# Reading an antibody interface with a Rieske protein

The target is a Rieske domain-containing protein from Pseudomonadota, a member of a family known for iron-sulfur electron transfer.

Target sequence: MTWKPIARVADVPSGTVKACRIENIPVALYNLDREFFATHDICTHAHACLSDGYLEDGKIECPLHQGLFDVRTGKALSGPVDVDLQTFAVRIEGDEVLVNVE

The site is mostly loops, with target I42, H47 and C49 among its central residues. Around them lie a stretch from target R21 to P26, the acidic helix residue D52 and the hydrophobic L64.

The binder is an antibody Fv, starting from: VH: QVQLQQSGPRLVRPSQTLSLTCAISGDSITLGFLSWSWIRQSPSRGLEWLGRTAYVKIWIDDYAVSVKSRITVNPDTSRNQFTLQLNSVTPEDTALYYCARTSVDRSEPQGAFDYWGQGTLVTVSS VL: QSALTQPASVSGSPGQSITISCTGTSSDGVDIDYVSWYQQHPDKAPKVLLYEATKRPSGVSSRFSGSKSGNTASLTISGLQAEDQADYHCSSILDGVYTVFGGGTKLTVL

Predicted starting complex, target first:
Amino acid sequence: MTWKPIARVADVPSGTVKACRIENIPVALYNLDREFFATHDICTHAHACLSDGYLEDGKIECPLHQGLFDVRTGKALSGPVDVDLQTFAVRIEGDEVLVNVE
Amino acid sequence: QVQLQQSGPRLVRPSQTLSLTCAISGDSITLGFLSWSWIRQSPSRGLEWLGRTAYVKIWIDDYAVSVKSRITVNPDTSRNQFTLQLNSVTPEDTALYYCARTSVDRSEPQGAFDYWGQGTLVTVSS
Amino acid sequence: QSALTQPASVSGSPGQSITISCTGTSSDGVDIDYVSWYQQHPDKAPKVLLYEATKRPSGVSSRFSGSKSGNTASLTISGLQAEDQADYHCSSILDGVYTVFGGGTKLTVL
Repeated sequence: MTWKPIARVADVPSGTVKACRIENIPVALYNLDREFFATHDICTHAHACLSDGYLEDGKIECPLHQGLFDVRTGKALSGPVDVDLQTFAVRIEGDEVLVNVE
Repeated sequence: QVQLQQSGPRLVRPSQTLSLTCAISGDSITLGFLSWSWIRQSPSRGLEWLGRTAYVKIWIDDYAVSVKSRITVNPDTSRNQFTLQLNSVTPEDTALYYCARTSVDRSEPQGAFDYWGQGTLVTVSS
Repeated sequence: QSALTQPASVSGSPGQSITISCTGTSSDGVDIDYVSWYQQHPDKAPKVLLYEATKRPSGVSSRFSGSKSGNTASLTISGLQAEDQADYHCSSILDGVYTVFGGGTKLTVL
């Protein structure tokens, strides 16, 4: 298992989502009241970045067609989306946010 | 330098399958910001988007409603290429076929087809 | 049958400005915020001029500008030149998923 730094803690204010990248993988990094979560950044229905969408109550809404996902689990919550997002384990070490890409 | 190079036959008989290949250089087909499309052009219909494939841990595909029952877009990661298969063609499928990419990377023209293949004129005729 | 409507042709003289419209309807699910514009010379693939209705890629002349109002995106070409004679296409997203093109506009430079 490989933990890779993806962002600094200060760069992701509470209640926000940040577009990140690990190698060729687009990653959305979420801060929910100082708990960090990570999913694939590309909506599984429309080819759009979830990091450009709307985060509320632990749910991310795709900007193109308003499909909802649970950011903690990646679960597709409402149509038109019906394929779950990939999630990544997150760990905080000092001022850095690390994700596991396996 | 991103380049898209098309290949495939230019004459297809009615009821057969039209099959074209688009080879990609300068990008990986599995780069998650990119989407790979087939578009065709004819005098009567103009530009017509047919479908796309994109890799987001799984391959996702979307097809235009007009061709959805007949089309498949297949990625080939080992050759860094993708193919169009259009089944049961008729003369109305005669067109100039392009492959093209879009990107959702914020440093690129998001949502636009910024790189196109050279085009392949396919005639469907007896 | 396209969800995006363009005029079939427009014309202008060198040095003038011309505008090409691209009109969709929200009832068809078209998002005007994602309109792209392409220039196509004979026997060549389209080349992107604008994206997200108003944004211009690096290397595209500032003579090309975009605007949007209501359900209409517009491409304006200022300081018209002979090499601007081409076909112009708009595209956008239908129902958040599908790409749709307008019917195309032939620009004649007089």

Binder residues are always marked heavy or light, and all others belong to the target. Numbering is sequential along each chain and follows no antibody scheme. Every binding outcome comes from a prediction, and the structures too are computed rather than measured. Each variant is compared with the baseline, the best design up to that point.

## Variant 1

Heavy F33->N and heavy S35->R alter CDR-H1, where the phenylalanine rests on target R21 and P26 and the serine on H47. The pair is computed to be strongly unfavorable and is dropped.

No reliable pose emerges. Losing an aromatic surface or crowding H47 with a long arginine could each be responsible.

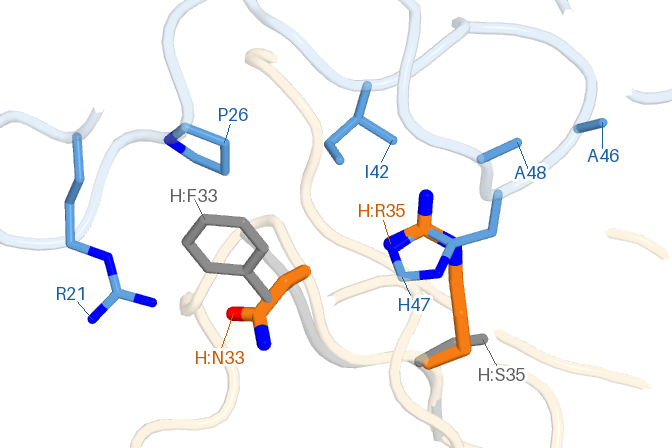
Heavy F33->N and heavy S35->R are overlaid on the baseline pose near target R21, P26 and H47, with old side chains gray, new ones orange and target residues blue. The close-ups each come from a single predicted structure, whose polar contacts are dashed; the description keeps to bonds found in a majority of the models.

## Variant 2

Heavy G32->F adds a ring where the backbone hydrogen-bonds to target N24 and H47. Light Y34->F removes the hydroxyl from a ring lying against target L64. This variant is computed to be unfavorable, so the starting design stays.

Its placement on the target is uncertain. One possibility is that the close backbone approach depends on glycine's small size and flexibility.

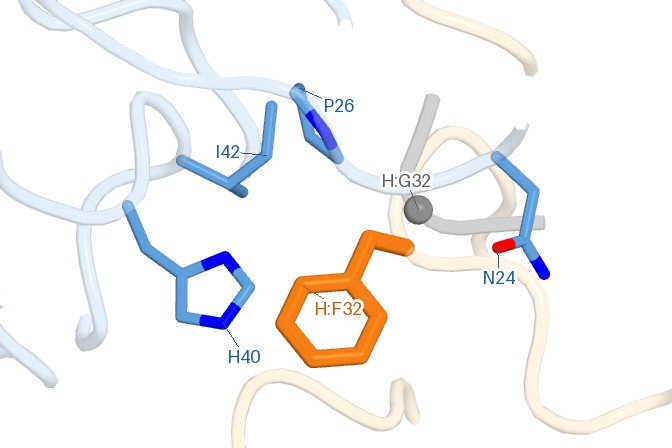
Heavy G32->F is shown with target N24, P26, H40 and I42.

## Variant 3

Heavy L31->N replaces a leucine touching target N24, and heavy S35->A trims the serine against target H47. The result is computed to be strongly favorable, and both mutations enter the baseline.

The asparagine hydrogen-bonds to N24, the alanine keeps the H47 contact, and heavy F33 now also reaches target N24 and I25. A polar partner plausibly suits N24, and a methyl group the histidine ring, but their contributions cannot be separated.

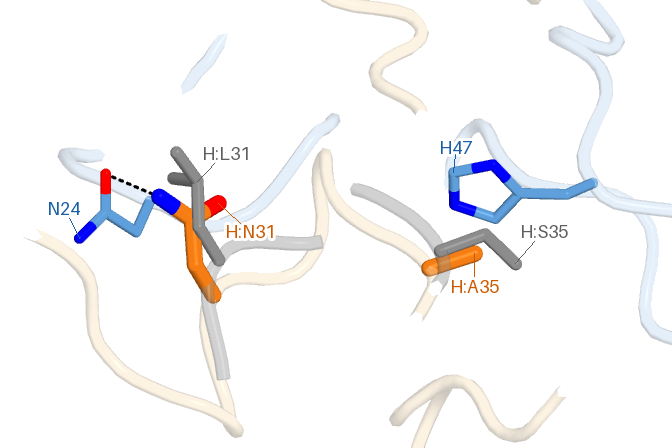
Heavy L31->N and heavy S35->A appear beside target N24 and H47.

## Variant 4

In CDR-H3, heavy D105->A and heavy R106->H replace residues that form salt bridges with target R21 and D52, respectively. The combination is computed to be unfavorable and is set aside.

The alanine meets target P26, while the histidine touches A19 and C49 and hydrogen-bonds to D52. Target H47 gains heavy R52 as a partner but loses heavy L34 and heavy A35. The new contacts apparently do not repay the lost charge pairs.

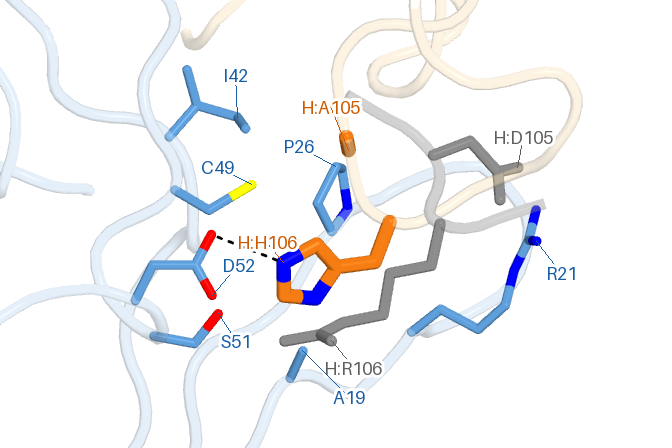
Heavy D105->A and heavy R106->H are drawn with target A19, R21, P26, C49 and D52.

## Variant 5

Heavy V56->A shortens a CDR-H2 side chain touching target H40 and I42, alongside light Y34->F at target L64. The effect is computed to be neutral, and the baseline stands.

The alanine retains I42, and the phenylalanine makes no stable contact. Tolerance of light Y34->F here suggests that heavy G32->F is the likelier problem in variant 2.

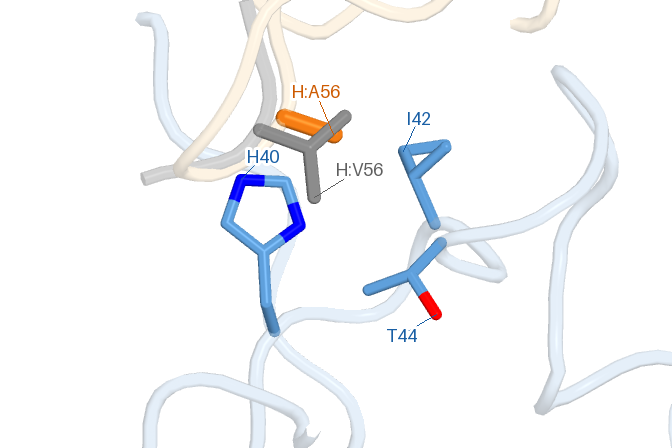
Heavy V56->A is shown near target H40, I42 and T44.

## Variant 6

Heavy N31->T changes the hydrogen-bond partner of target N24, while heavy V104->L enlarges a CDR-H3 residue against target H47 and C49. Together they are computed to be strongly unfavorable, and neither is kept.

There is no dependable pose to interpret. Threonine's shorter, branched side chain might disturb CDR-H1, though this variant alone cannot assign the loss.

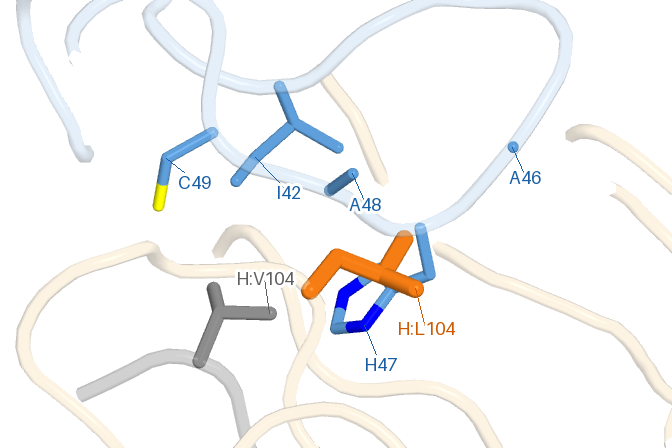
Heavy V104->L is overlaid on the baseline pose beside target I42, H47 and C49.

## Variant 7

Heavy R106->L removes the charge paired with target D52. Light G96->I adds bulk where CDR-L3 only grazes target A46, L64 and H65. The baseline holds, as this pair is computed to be strongly unfavorable.

The leucine finds no lasting partner. The isoleucine settles on L64, but light Y34 loses that contact, so the design seems to give up a salt bridge for a mere exchange of hydrophobic contacts.

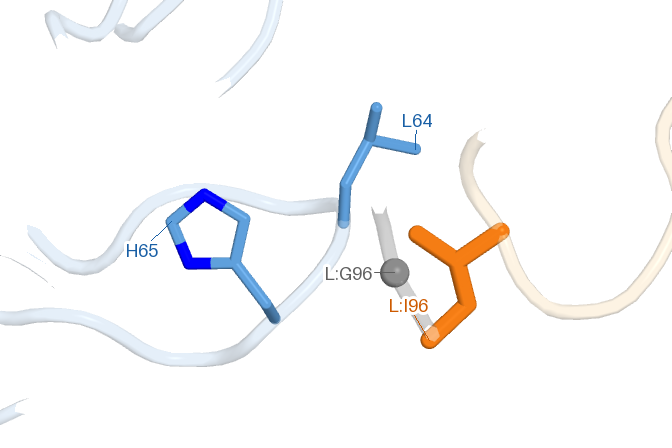
Light G96->I appears with target L64 and H65.

## Variant 8

Heavy L34->S changes a residue whose backbone hydrogen-bonds to target H47, and heavy K57->F replaces a CDR-H2 lysine lying against target Q86. This variant is computed to be favorable and becomes the baseline.

The serine preserves the backbone bond, while the phenylalanine nestles among target I25, H40, Q86 and F88. Covering this partly hydrophobic patch is a likely source of the gain, although the mutation is not tested alone. The gain comes despite heavy N31 losing its hydrogen bond to N24.

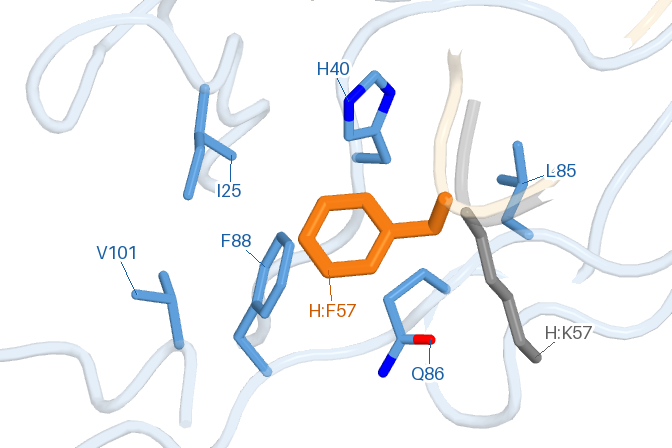
Heavy K57->F is drawn among target I25, H40, Q86 and F88.

## Variant 9

Heavy S34->H revisits the backbone contact with target H47, and light V97->I extends a CDR-L3 side chain on target H45 and A46. The change is computed to be neutral and is not adopted.

The isoleucine keeps only H45, and heavy N31 regains its bond to N24. The histidine maintains the backbone bond, which may explain why heavy position 34 accepts quite different side chains.

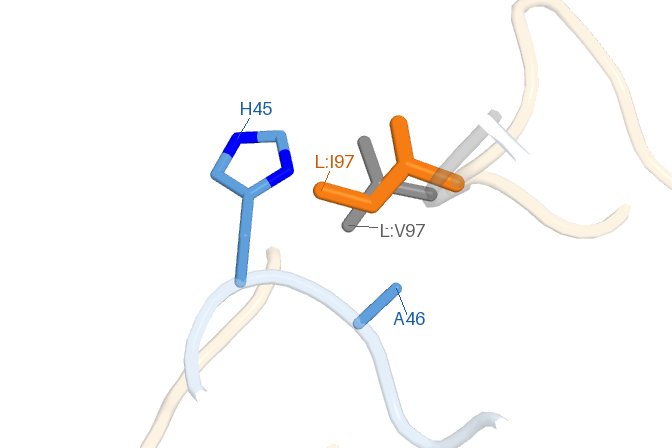
Light V97->I is shown beside target H45 and A46.

## Variant 10

Heavy G32->H replaces the glycine bonded to target N24 and H47, while heavy V56->L lengthens the valine on target H40 and I42. Computed to be unfavorable, the pair is discarded.

The leucine keeps the valine's partners. The histidine touches target P26 and hydrogen-bonds to H40, but the glycine's backbone bonds disappear, as does the bond from heavy S34 to H47. A side chain here probably pushes CDR-H1 out of position.

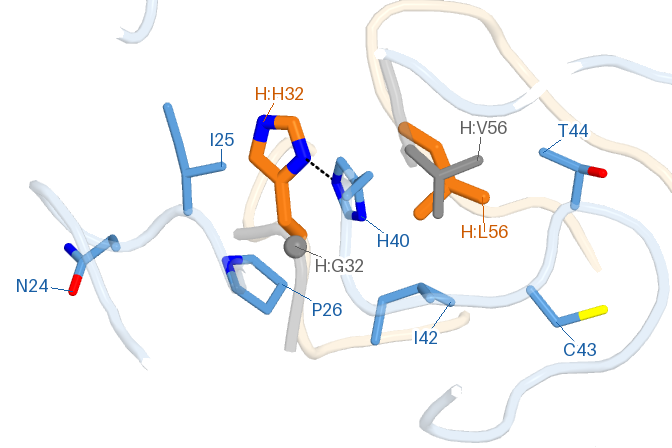
Heavy G32->H and heavy V56->L appear with target N24, P26, H40 and I42.

## Variant 11

Heavy F33->M replaces the ring spanning target R21, N24, I25 and P26. Heavy V104->I enlarges the valine on target H47 and C49. The outcome is computed to be strongly unfavorable, leaving the baseline in place.

The methionine touches P26 and C49, and the isoleucine adds I42 and A48. However, heavy G32 loses its backbone bond to N24, and heavy S34 its bond to H47. The flat ring may brace the loop in a way flexible methionine cannot.

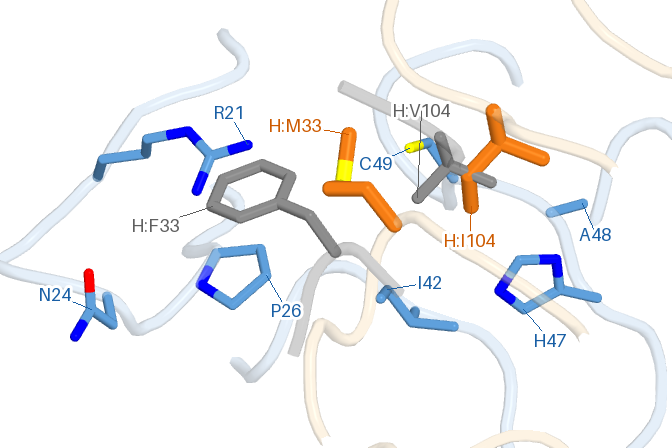
Heavy F33->M and heavy V104->I are shown with target R21, N24, P26, H47 and C49.

## Variant 12

Heavy G32->Y alters the glycine bonded to target N24 and H47. Heavy R106->N shortens an arginine that pairs with target D52 and hydrogen-bonds to S51. These mutations are computed to be strongly unfavorable and are left behind.

The tyrosine lies on target I25, P26 and H40 and keeps the H47 bond, but CDR-H1 loses contacts with N24. The asparagine has no stable partner. Disturbing both loops at once may account for the size of the loss.

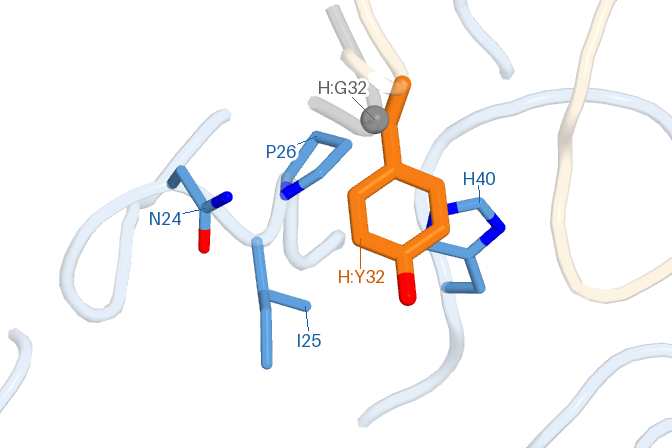
Heavy G32->Y is drawn near target N24, I25, P26 and H40.

## Variant 13

Heavy D105->W and heavy R106->I put hydrophobic side chains in place of those salt-bridged to target R21 and D52. This exchange is computed to be unfavorable and is not retained.

The tryptophan leans on R21, while the isoleucine makes no consistent contact. As in variant 4, packing seems a poor substitute for complementary charge.

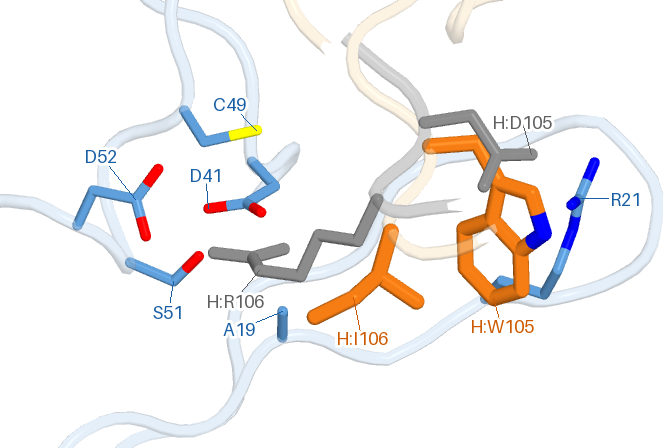
Heavy D105->W and heavy R106->I appear near target R21, S51 and D52.

## Variant 14

Heavy A54->F enlarges a CDR-H2 residue touching target H47, and heavy Q110->R adds a charge where CDR-H3 just brushes target D52. The pair is computed to be favorable, and both are carried forward.

The phenylalanine spans target I42 and H47, and the arginine forms a salt bridge with D52. Either broader hydrophobic packing or the added charge pair could explain the gain.

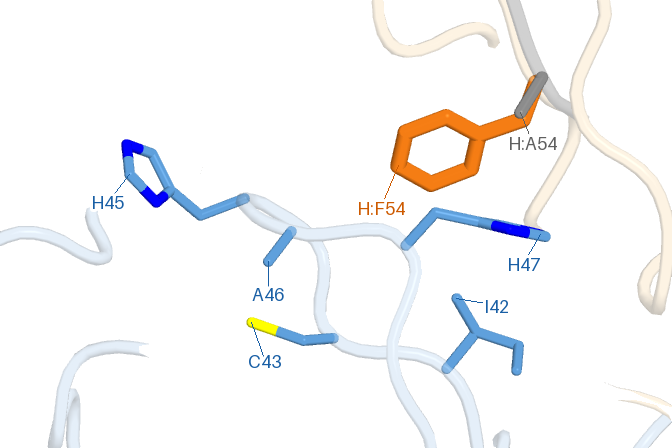
Heavy A54->F is shown with target I42, A46 and H47.

## Variant 15

Heavy F33->L removes the ring on target R21, N24 and P26, while heavy D105->Q neutralizes the salt-bridge partner of R21. The variant is computed to be unfavorable, so the baseline is unchanged.

The leucine holds only P26, and the glutamine scarcely reaches R21. Heavy N31 and heavy G32 both lose N24, as they do in variant 11, which supports a bracing role for the phenylalanine.

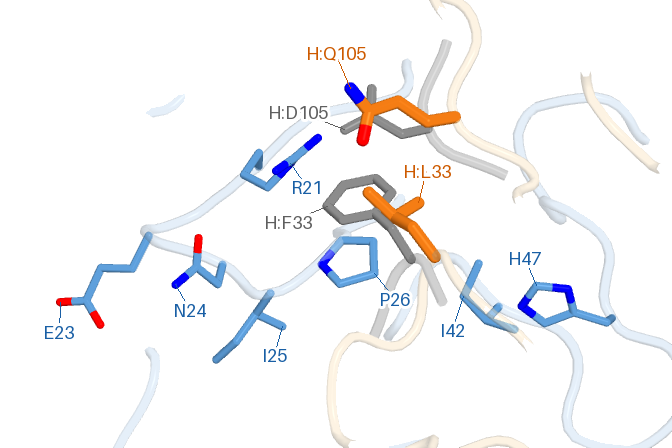
Heavy F33->L and heavy D105->Q are drawn with target R21, N24 and P26.

## Variant 16

Heavy R52->L replaces a CDR-H2 arginine that skims target H45, A46 and H47. Heavy R110->G removes the side chain paired with target D52. Their joint effect is computed to be neutral, and both arginines stay in the baseline.

Neither new residue holds a contact, though heavy F54 gains target A46. The heavy R110 salt bridge therefore looks dispensable, hinting, without proof, that heavy A54->F matters more in variant 14.

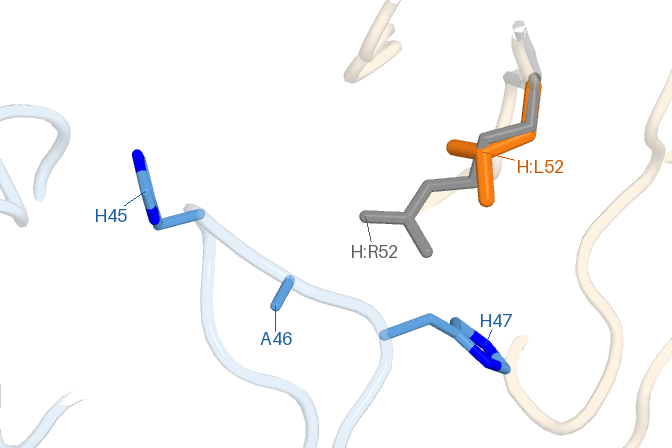
Heavy R52->L appears beside target H45, A46 and H47.

## Variant 17

Heavy V104->L again enlarges the valine on target H47 and C49, now with light D95->P at a CDR-L3 position lacking a stable contact. This combination is computed to be neutral and is not taken up.

The leucine adds target I42 and A48, the proline grazes L64, and heavy S34 loses its bond to H47. Since leucine is tolerated here, heavy N31->T becomes the likelier cause in variant 6, although the baselines differ.

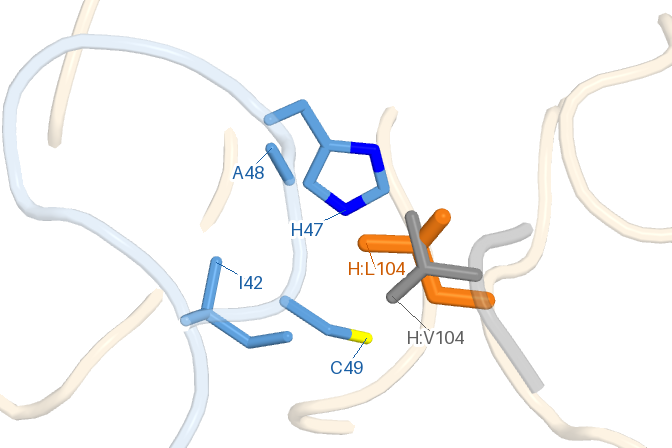
Heavy V104->L is shown among target I42, H47, A48 and C49.

## What this target wants

The best design overall is variant 14, which is computed to be strongly favorable relative to the start and has a confidently predicted interface. Its mutations are all on the heavy chain: L31->N, L34->S, S35->A, A54->F, K57->F and Q110->R.

Final sequence: VH: QVQLQQSGPRLVRPSQTLSLTCAISGDSITNGFSAWSWIRQSPSRGLEWLGRTFYVFIWIDDYAVSVKSRITVNPDTSRNQFTLQLNSVTPEDTALYYCARTSVDRSEPRGAFDYWGQGTLVTVSS VL: QSALTQPASVSGSPGQSITISCTGTSSDGVDIDYVSWYQQHPDKAPKVLLYEATKRPSGVSSRFSGSKSGNTASLTISGLQAEDQADYHCSSILDGVYTVFGGGTKLTVL

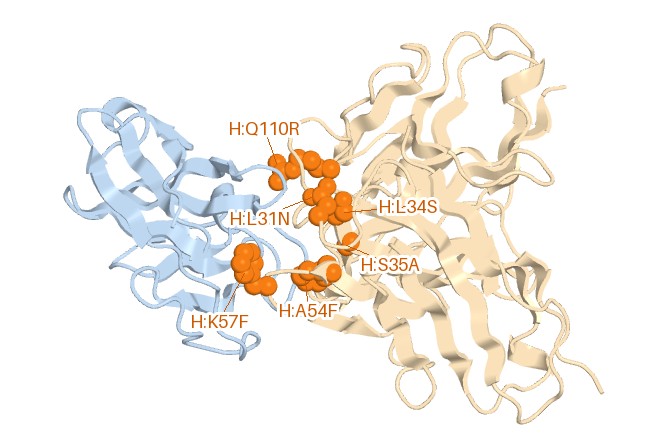
The final complex shows the target in pale blue and the binder in pale orange, with side chains that differ from the start as orange spheres.

Because the mutations come in pairs, preferences at single positions remain inferences. The predictions favor a CDR-H1 that lies close against target N24 and H47, with asparagine at heavy 31, glycine at heavy 32, phenylalanine at heavy 33 and a small residue such as alanine at heavy 35. Heavy 34 makes its contact through the backbone and can vary.

In CDR-H2, they favor aromatic rings at heavy 54, against target I42 and H47, and at heavy 57, against target I25, H40, Q86 and F88. In CDR-H3, they favor aspartate at heavy 105 for target R21 and arginine at heavy 106 for target D52. Valine suffices at heavy 104, and the charge at heavy 110 appears optional. The light chain supplies hydrophobic contacts around target L64 and H45, with no predicted gain from the variants that alter it.

The changes to avoid, by these predictions, are bulk at heavy 32 or heavy 35, threonine at heavy 31, loss of the ring at heavy 33, and loss of the charges at heavy 105 and heavy 106. Extra packing is not expected to compensate for pulling CDR-H1 away from target N24 or giving up those salt bridges.